Mutating a minibinder against an anti-sigma 70 factor

The target is the anti-RNA polymerase sigma 70 factor from unclassified Gammaproteobacteria.

Target sequence: MLKQTESKTQHWGKVDQLIEGWLKERQDLIILYCAVDGLKEFAPNDTPISVKLQAFSQLLIDYVSAGHFEIYDELTQEAEEFKDDYSGLVNTILPRIQESTELALDFNDKYANLELCIESLHQVATDLSLLGEKMVDRFELEDQMIDVLHTRHREMVA

Starting binder sequence: SSTLRRFLAEALEVVDEYLEAIENGDADEASIDGLDEETLENAKAMITLWIDRIDREEEEEEQQ

Backbone model:
Amino acid sequence: MLKQTESKTQHWGKVDQLIEGWLKERQDLIILYCAVDGLKEFAPNDTPISVKLQAFSQLLIDYVSAGHFEIYDELTQEAEEFKDDYSGLVNTILPRIQESTELALDFNDKYANLELCIESLHQVATDLSLLGEKMVDRFELEDQMIDVLHTRHREMVA
Amino acid sequence: SSTLRRFLAEALEVVDEYLEAIENGDADEASIDGLDEETLENAKAMITLWIDRIDREEEEEEQQ
């Protein structure tokens, strides 16, 4: 009794705070993407672009890793706690998310290291464009998971 | 698309909040290294251009 009555409302609130922090990181990622995308337009020898690409790559991997190793697991654990039939949704969404994860890893392989970044800069416009499209698709899928597996429970714990 | 526009609009609000905080001397720079004031201003310009482009393309499709 004590453990069960304490955990549901408090646990939902803890997951909500976790998601809020992760979505803040997503916003920072989108902002940095747009800034880097602008730099490729202005000067080929602009020294900040390689530094910004490295920063973007780091944030990209941090965001993607937090999703796979923390957020998605927390969402499925909450769904089990609220007895949602979540398997159809998750089994549809996760393989599509994996596509963008693989693209993010490929991007990081090219742009996280200065020497490889310089060698790859001729491709950066194409790489950013494809990555941006796939990440928007991913964000939509993640928002759908959050809505169904977490946000809809708000009224049940308030 | 309307999905991309939504994400850009939300990011623009955050950019404006960061820029206001820097101007007010509340100077907790953006939560991430690399989001200094110059970077935030560049992002704002690009986000605005993308939103304008999306809005124009949607207006053209409605006319057809």

All structures and outcomes here are computed predictions, and none has been checked by experiment.

1. R6D+D36Q is predicted to bind far more weakly than the starting design, which serves as the parent until a mutant improves on it. In the parent, Arg6 on the binder's first helix forms a salt bridge with target Asp143, and Asp36 in the binder's loop pairs with target Lys52. Neither replacement holds a steady contact. Lost charge pairing is a likely cause, and Asp6 may also be repelled by the acidic surface nearby.

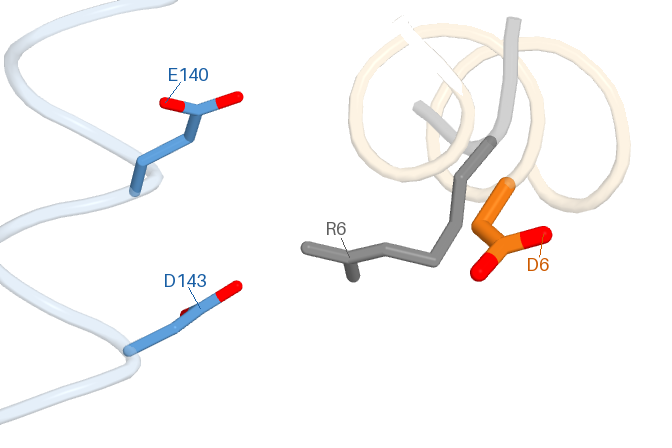
R6D near target Glu140 and Asp143, with the old side chain in gray, the new one in orange and target residues in blue. In every panel, a dashed line is a polar contact in that particular model; the description keeps to bonds found in a majority of the models.

2. E10Y+A43G is expected to be a much weaker binder. Tyr10 reaches target Ile30 and Phe139, but on the second helix, Gly43 lacks the methyl group that rested against target Ile31 and Ala35. The binder shifts, losing its links to target Glu140 and Asp143. Either mutation could be behind the move.

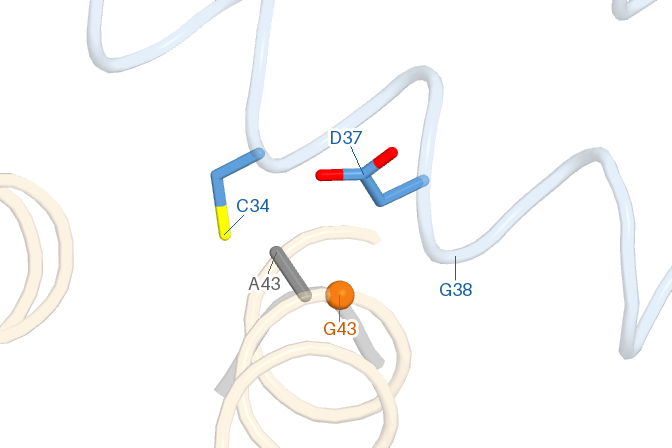
A43G beside target Cys34, Asp37 and Gly38, with the old binder overlaid on the new pose.

3. L4I+V15I is predicted to bind worse. Ile4 sits against target Val136, which Leu4 only grazed, and Ile15 meets target Ile31 as Val15 did. With packing apparently gained, the contacts do not explain the decline.

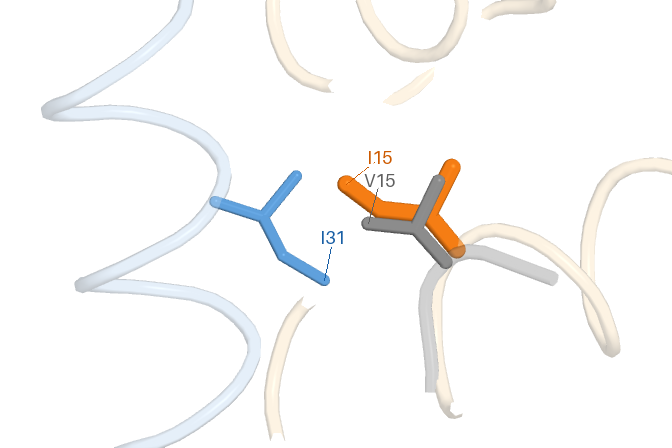
V15I next to target Ile31.

4. With L4V+L8E, the binder is predicted to bind far worse. The parent's Leu4 and Leu8 only brush target Val136 and Cys34, respectively, and the mutant cannot be placed reliably on the target. A charge in place of leucine might disturb the packing between the binder's own helices, but that is conjecture.

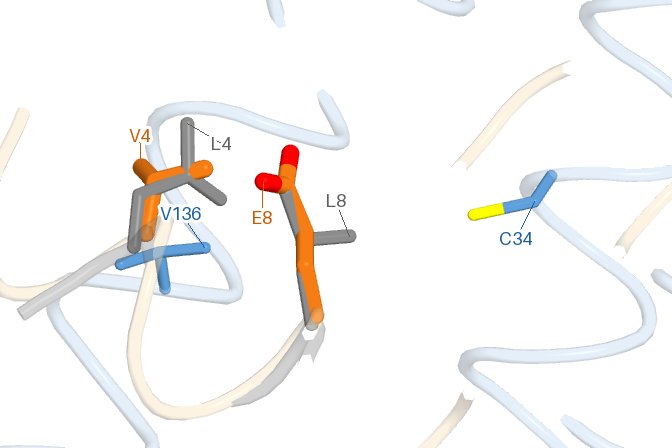
L4V+L8E with target Cys34 and Val136.

5. E10M+L35F is expected to be a far weaker binder. Met10 leans on target Gln27, while Phe35 in the loop keeps leucine's contacts with target Asp28 and Leu32 and adds Ile31. These contacts offer no clear reason for the loss, a reminder that touching more of the target need not help.

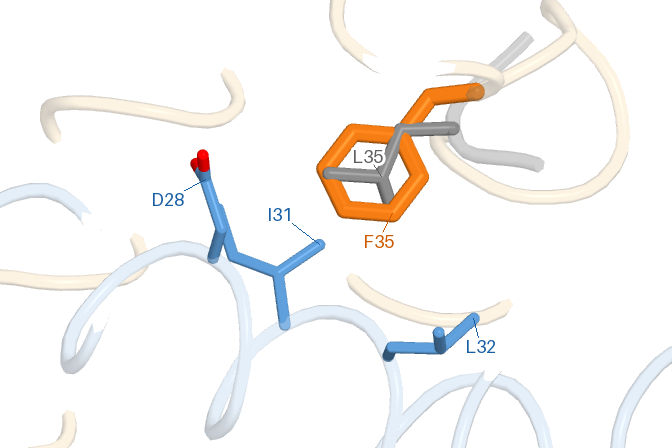
L35F among target Asp28, Ile31 and Leu32.

6. I32V+W50L is predicted to bind about as well as the parent and is not kept. Val32 preserves the loop's contacts with target Asp28 and Leu59, and Leu50 gives up only a glancing touch on target Asp37. The salt bridge from binder Asp36 to target Lys52 also disappears, so that pairing does not seem essential in every setting.

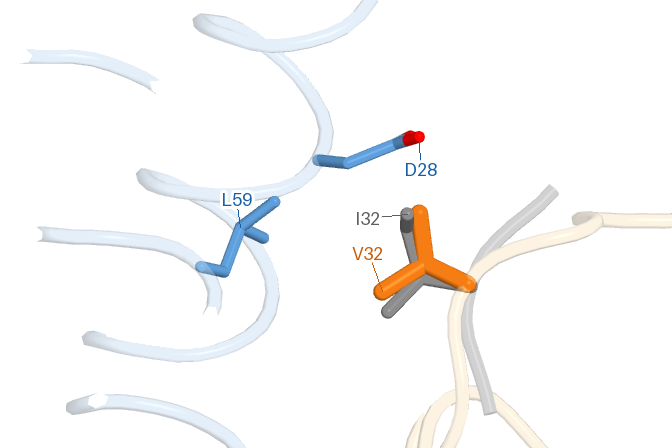
I32V beside target Asp28 and Leu59.

7. T3G+L40A is predicted to bind much more weakly. Gly3 loses threonine's hydrogen bond and packing with target Glu140, and Ala40 loses a faint contact with target Ile31. Binder Ala11 and Val14 also let go of target Gln27. Glycine may loosen the first helix, or Leu40 may support the binder's fold; this pair cannot separate the two ideas.

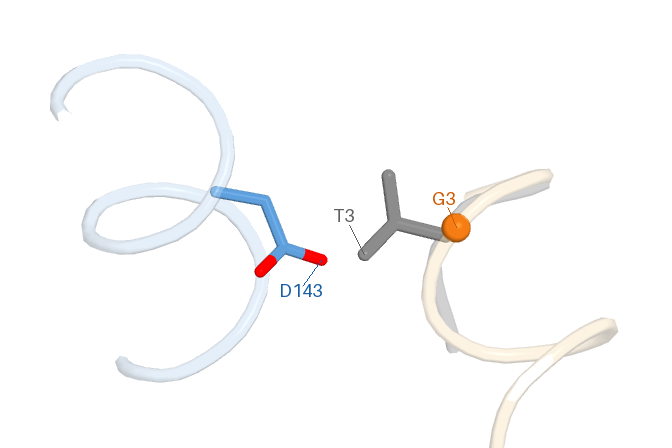
T3G with target Asp143, the old binder overlaid on the new pose.

8. R6Y+I47V is expected to be a weaker binder. Val47 still meets target Cys34, but Tyr6 cannot replace arginine's salt bridge to target Asp143. Hydrogen bonds from binder Thr3 to target Glu140 and from the binder's Ala11 backbone to target Gln27 vanish too, suggesting that the trouble lies along the first helix.

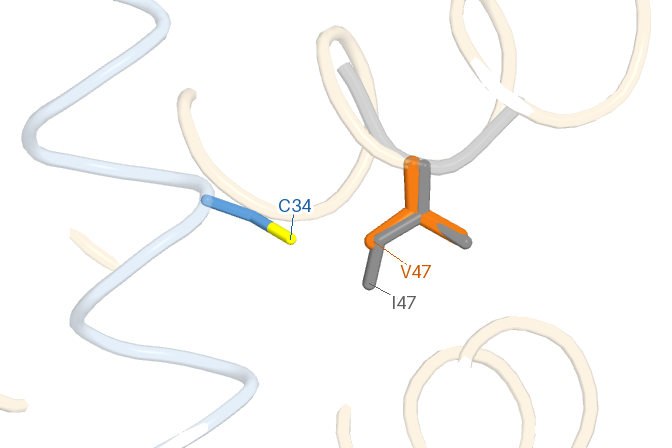
I47V next to target Cys34.

9. F7Y+S31E leaves predicted binding about the same, and the parent stays. Tyr7 retains phenylalanine's packing against target Val136 and Phe139, while adding hydrogen bonds to target Asp143 and the backbone of Phe139 and Glu140. Glu31 loses serine's hydrogen bond to target Asp28. A gain and a loss may cancel, or both may be small.

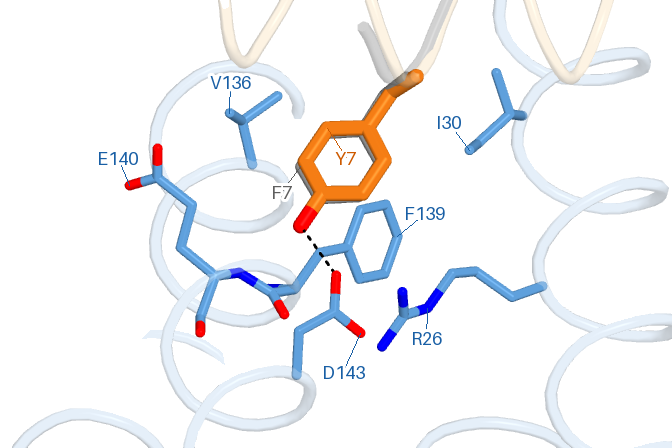
F7Y among target Arg26, Ile30, Val136, Phe139, Glu140 and Asp143.

10. F7Y+M46H is predicted to bind more tightly and becomes the parent. Tyr7 again adds its hydrogen bonds. On the second helix, His46 lies against target Cys34 and Gly38 as methionine did, and its polar ring also hydrogen-bonds to target Asp37. These additions plausibly outweigh the loss of binder Arg6's salt bridge and binder Ala11's backbone hydrogen bond, though neither mutation is tested alone.

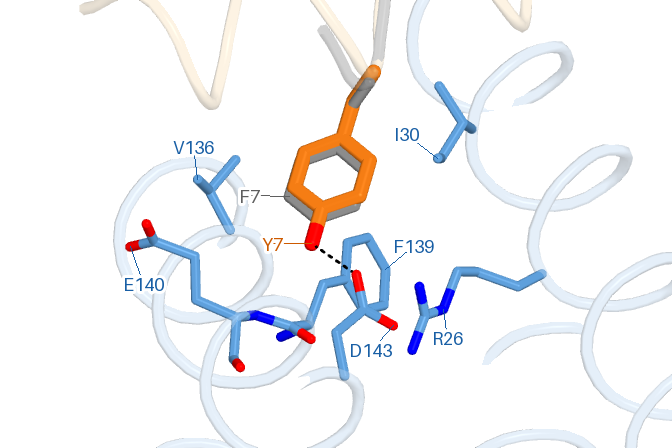
F7Y, in the mutant that also carries M46H, with target Arg26, Ile30, Val136, Phe139, Glu140 and Asp143.

11. L8W+T39V is predicted to bind far worse than this new parent. Trp8 gains packing against target Tyr33 and Cys34, whereas Val39, similar in shape to threonine but without its hydroxyl, loses the hydrogen bond to target Lys52. That missing bond could be responsible, as could the bulk of tryptophan where leucine sat.

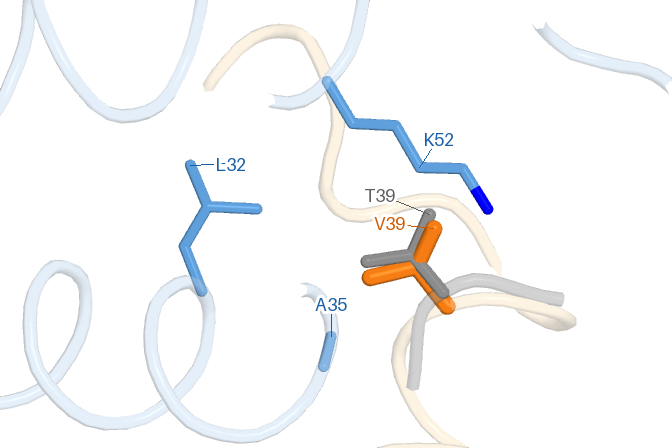
T39V near target Leu32, Ala35 and Lys52.

12. A much weaker binder is expected from E10S+A43H. In the parent, Glu10 only skims target Gln27, while Ala43 nestles against target Ile31, Cys34 and Ala35. No dependable bound arrangement emerges for the mutant. Histidine may be too large for alanine's space, although every mutant that replaces Glu10 has also fared badly.

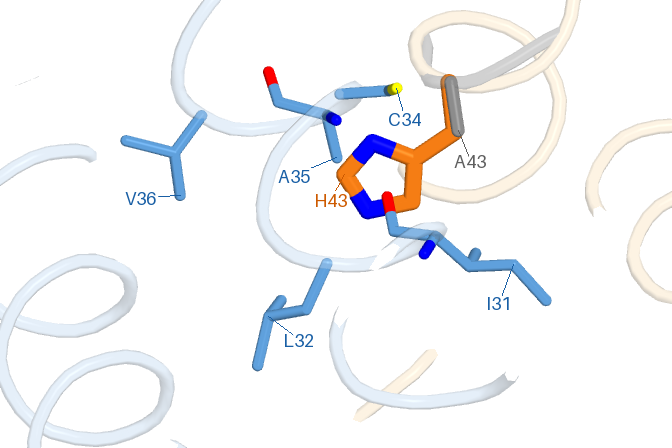
A43H overlaid on the earlier design's pose, with target Ile31, Leu32, Cys34, Ala35 and Val36.

13. T3N+Y7F is predicted to bind about as tightly as the parent and is set aside. Asn3 reproduces threonine's hydrogen bond and packing with target Glu140. Phe7 gives up tyrosine's hydrogen bonds but stays against target Val136 and Phe139. This hints that the ring matters more than the hydroxyl, and that His46 contributed to the earlier gain.

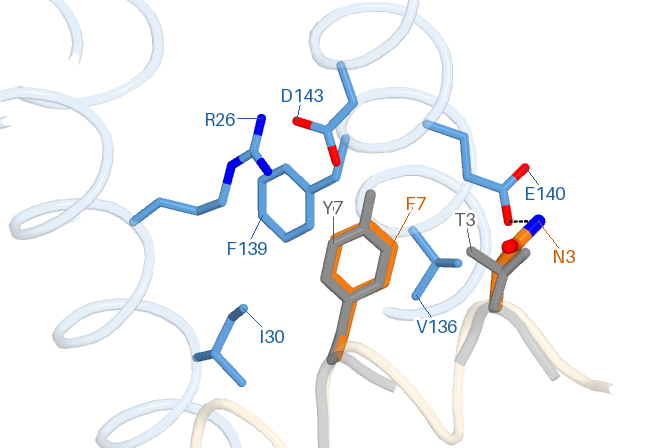
T3N+Y7F with target Arg26, Ile30, Val136, Phe139, Glu140 and Asp143.

14. T3V+D36E is expected to be neither stronger nor weaker, so the parent stands. Val3 rests on target Glu140 without a hydrogen bond, suggesting that threonine's hydroxyl is dispensable. Glu36 forms a salt bridge with target Lys52, which Asp36 hardly reaches in this parent, and binder Arg6 pairs with target Glu140, all without net benefit.

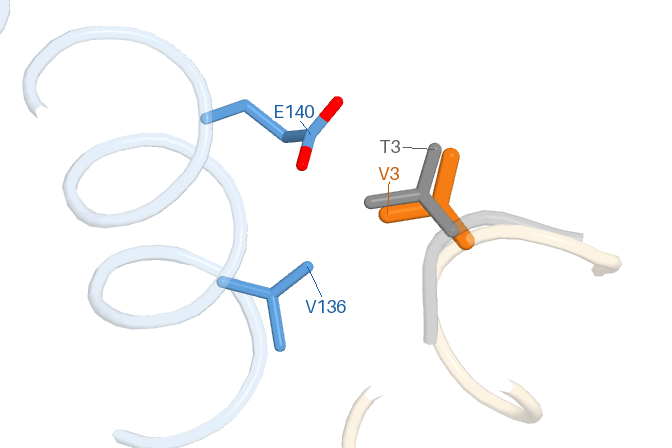
T3V beside target Val136 and Glu140.

15. I32V+G34A is predicted to bind better, and both mutations are carried forward. Val32 contacts target Leu59, where Ile32 lay against target Asp28. Ala34 settles onto target Leu32, which glycine only grazed, and its backbone hydrogen-bonds to target Lys52. Binder Glu29 and Ser31 gain hydrogen bonds to target Lys24 and Asp28, respectively. Since I32V brought no gain in mutant 6, alanine may be the main contributor, perhaps by steadying the loop.

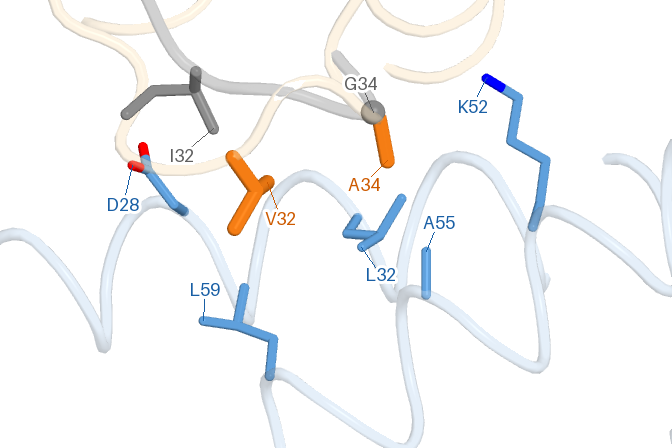
I32V+G34A with target Asp28, Leu32, Lys52, Ala55 and Leu59.

16. D36I+A43G is predicted to bind far more weakly than the updated parent. Ile36 cannot keep the salt bridge that Asp36 now makes with target Lys52, and Gly43 has only slight contact with target Ile31 and Ala35. The newly gained backbone hydrogen bonds of binder Glu29 and Ser31 also go, suggesting an unsettled loop.

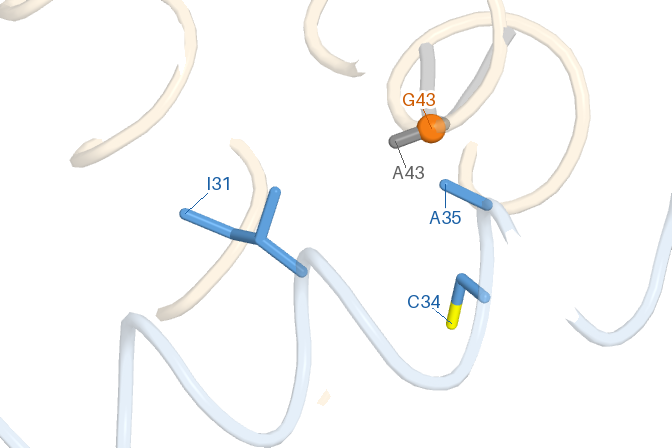
A43G near target Ile31, Cys34 and Ala35.

17. For V15A+I47L, predicted binding is essentially unchanged, and the parent is retained. The smaller Ala15 still reaches target Ile31, and Leu47 takes over isoleucine's contact with target Cys34. Both positions seem to accept some variation among nonpolar side chains.

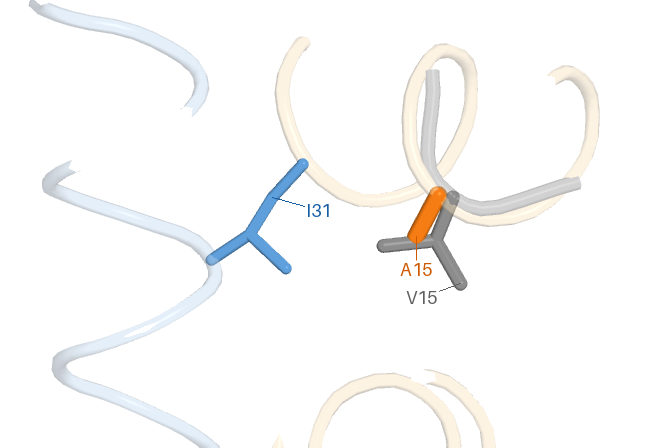
V15A next to target Ile31.

18. A43G+W50L is expected to bind on a par with the parent and is not adopted. Gly43 again loosens contact with target Ile31 and Ala35, and Leu50 loses most of tryptophan's packing against target Tyr33 and Cys34. Because glycine is tolerated here, the large losses in mutants 2 and 16 more likely stem from E10Y and D36I, alone or in combination with it.

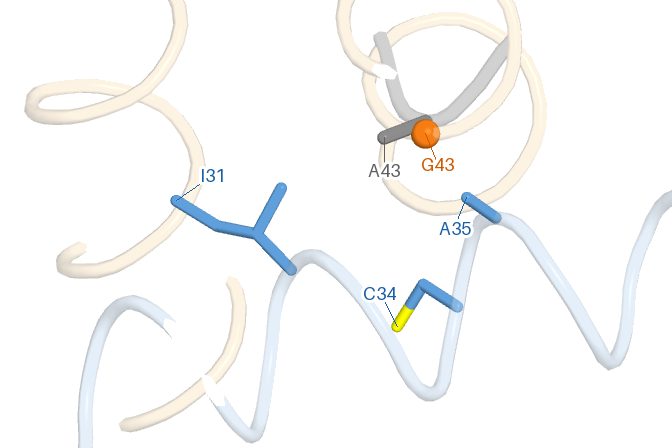
A43G, in the mutant that also carries W50L, with target Ile31, Cys34 and Ala35.

19. A30I+H46E is predicted to bind much like the parent, which stays. Ile30 loses alanine's marginal contacts with target Lys24 and Asp28. Glu46 still lies against target Cys34 and Gly38, but trades histidine's hydrogen bond for a like charge near target Asp37. Fresh contacts from binder Ala11 and Val32 may compensate; either way, that hydrogen bond does not appear essential.

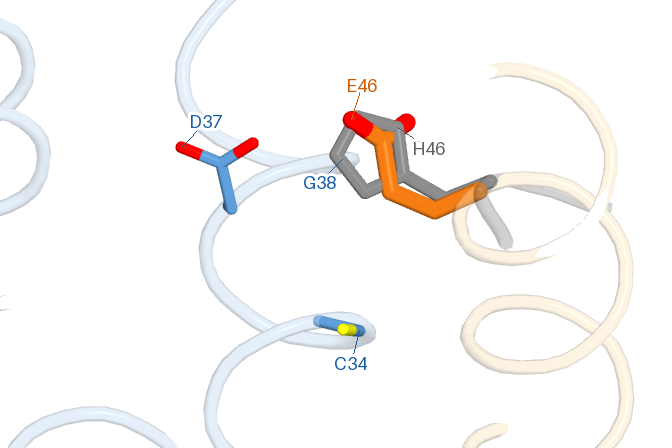
H46E beside target Cys34, Asp37 and Gly38.

The best design overall is mutant 15, which carries F7Y+I32V+G34A+M46H. It is predicted to bind more tightly than the starting design, and its interface is modelled with confidence.

Final binder sequence: SSTLRRYLAEALEVVDEYLEAIENGDADEASVDALDEETLENAKAHITLWIDRIDREEEEEEQQ

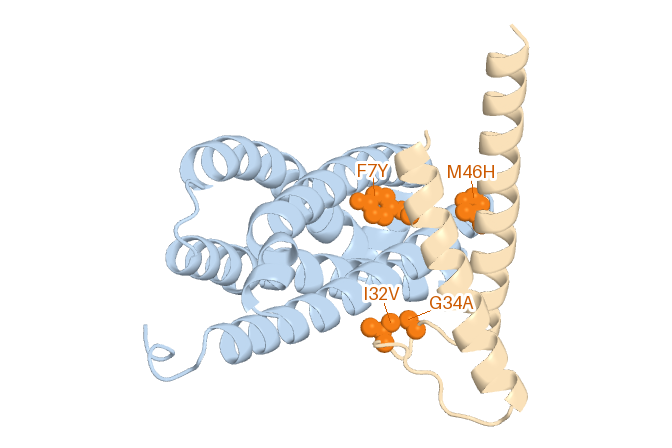
The final complex, with the target in pale blue, the binder in pale orange and the side chains changed by F7Y+I32V+G34A+M46H as orange spheres.

The predictions favor a binder that covers the target helix around Ile31, Leu32, Cys34 and Ala35 with nonpolar side chains, here Val14, Val15, Leu35, Ala43 and Ile47. Binder position 43 seems best kept small, while histidine suits position 46 beside target Asp37. On the first helix, they favor an aromatic ring at position 7 against target Val136 and Phe139, and a side chain at position 3 that reaches target Glu140. Binder Tyr18 hydrogen-bonds to target Lys24 and Asp28, but is never varied.

In and just after the binder's loop, the favored arrangement has Ser31 bonding to target Asp28, compact Val32 and Ala34 against target Leu59 and Leu32, and an acidic residue at 36 and a hydroxyl at 39 facing target Lys52.

Binder changes to avoid, with the caution that each is tested only in a pair, are glycine at 3, phenylalanine at 35, an uncharged residue at 36, valine at 39 and bulk at 43. The predictions also favor leaving the binder's Leu4, Arg6, Leu8, Glu10 and Leu40 alone: every mutant that replaces one is expected to bind worse, even though none is a main contact in the final complex.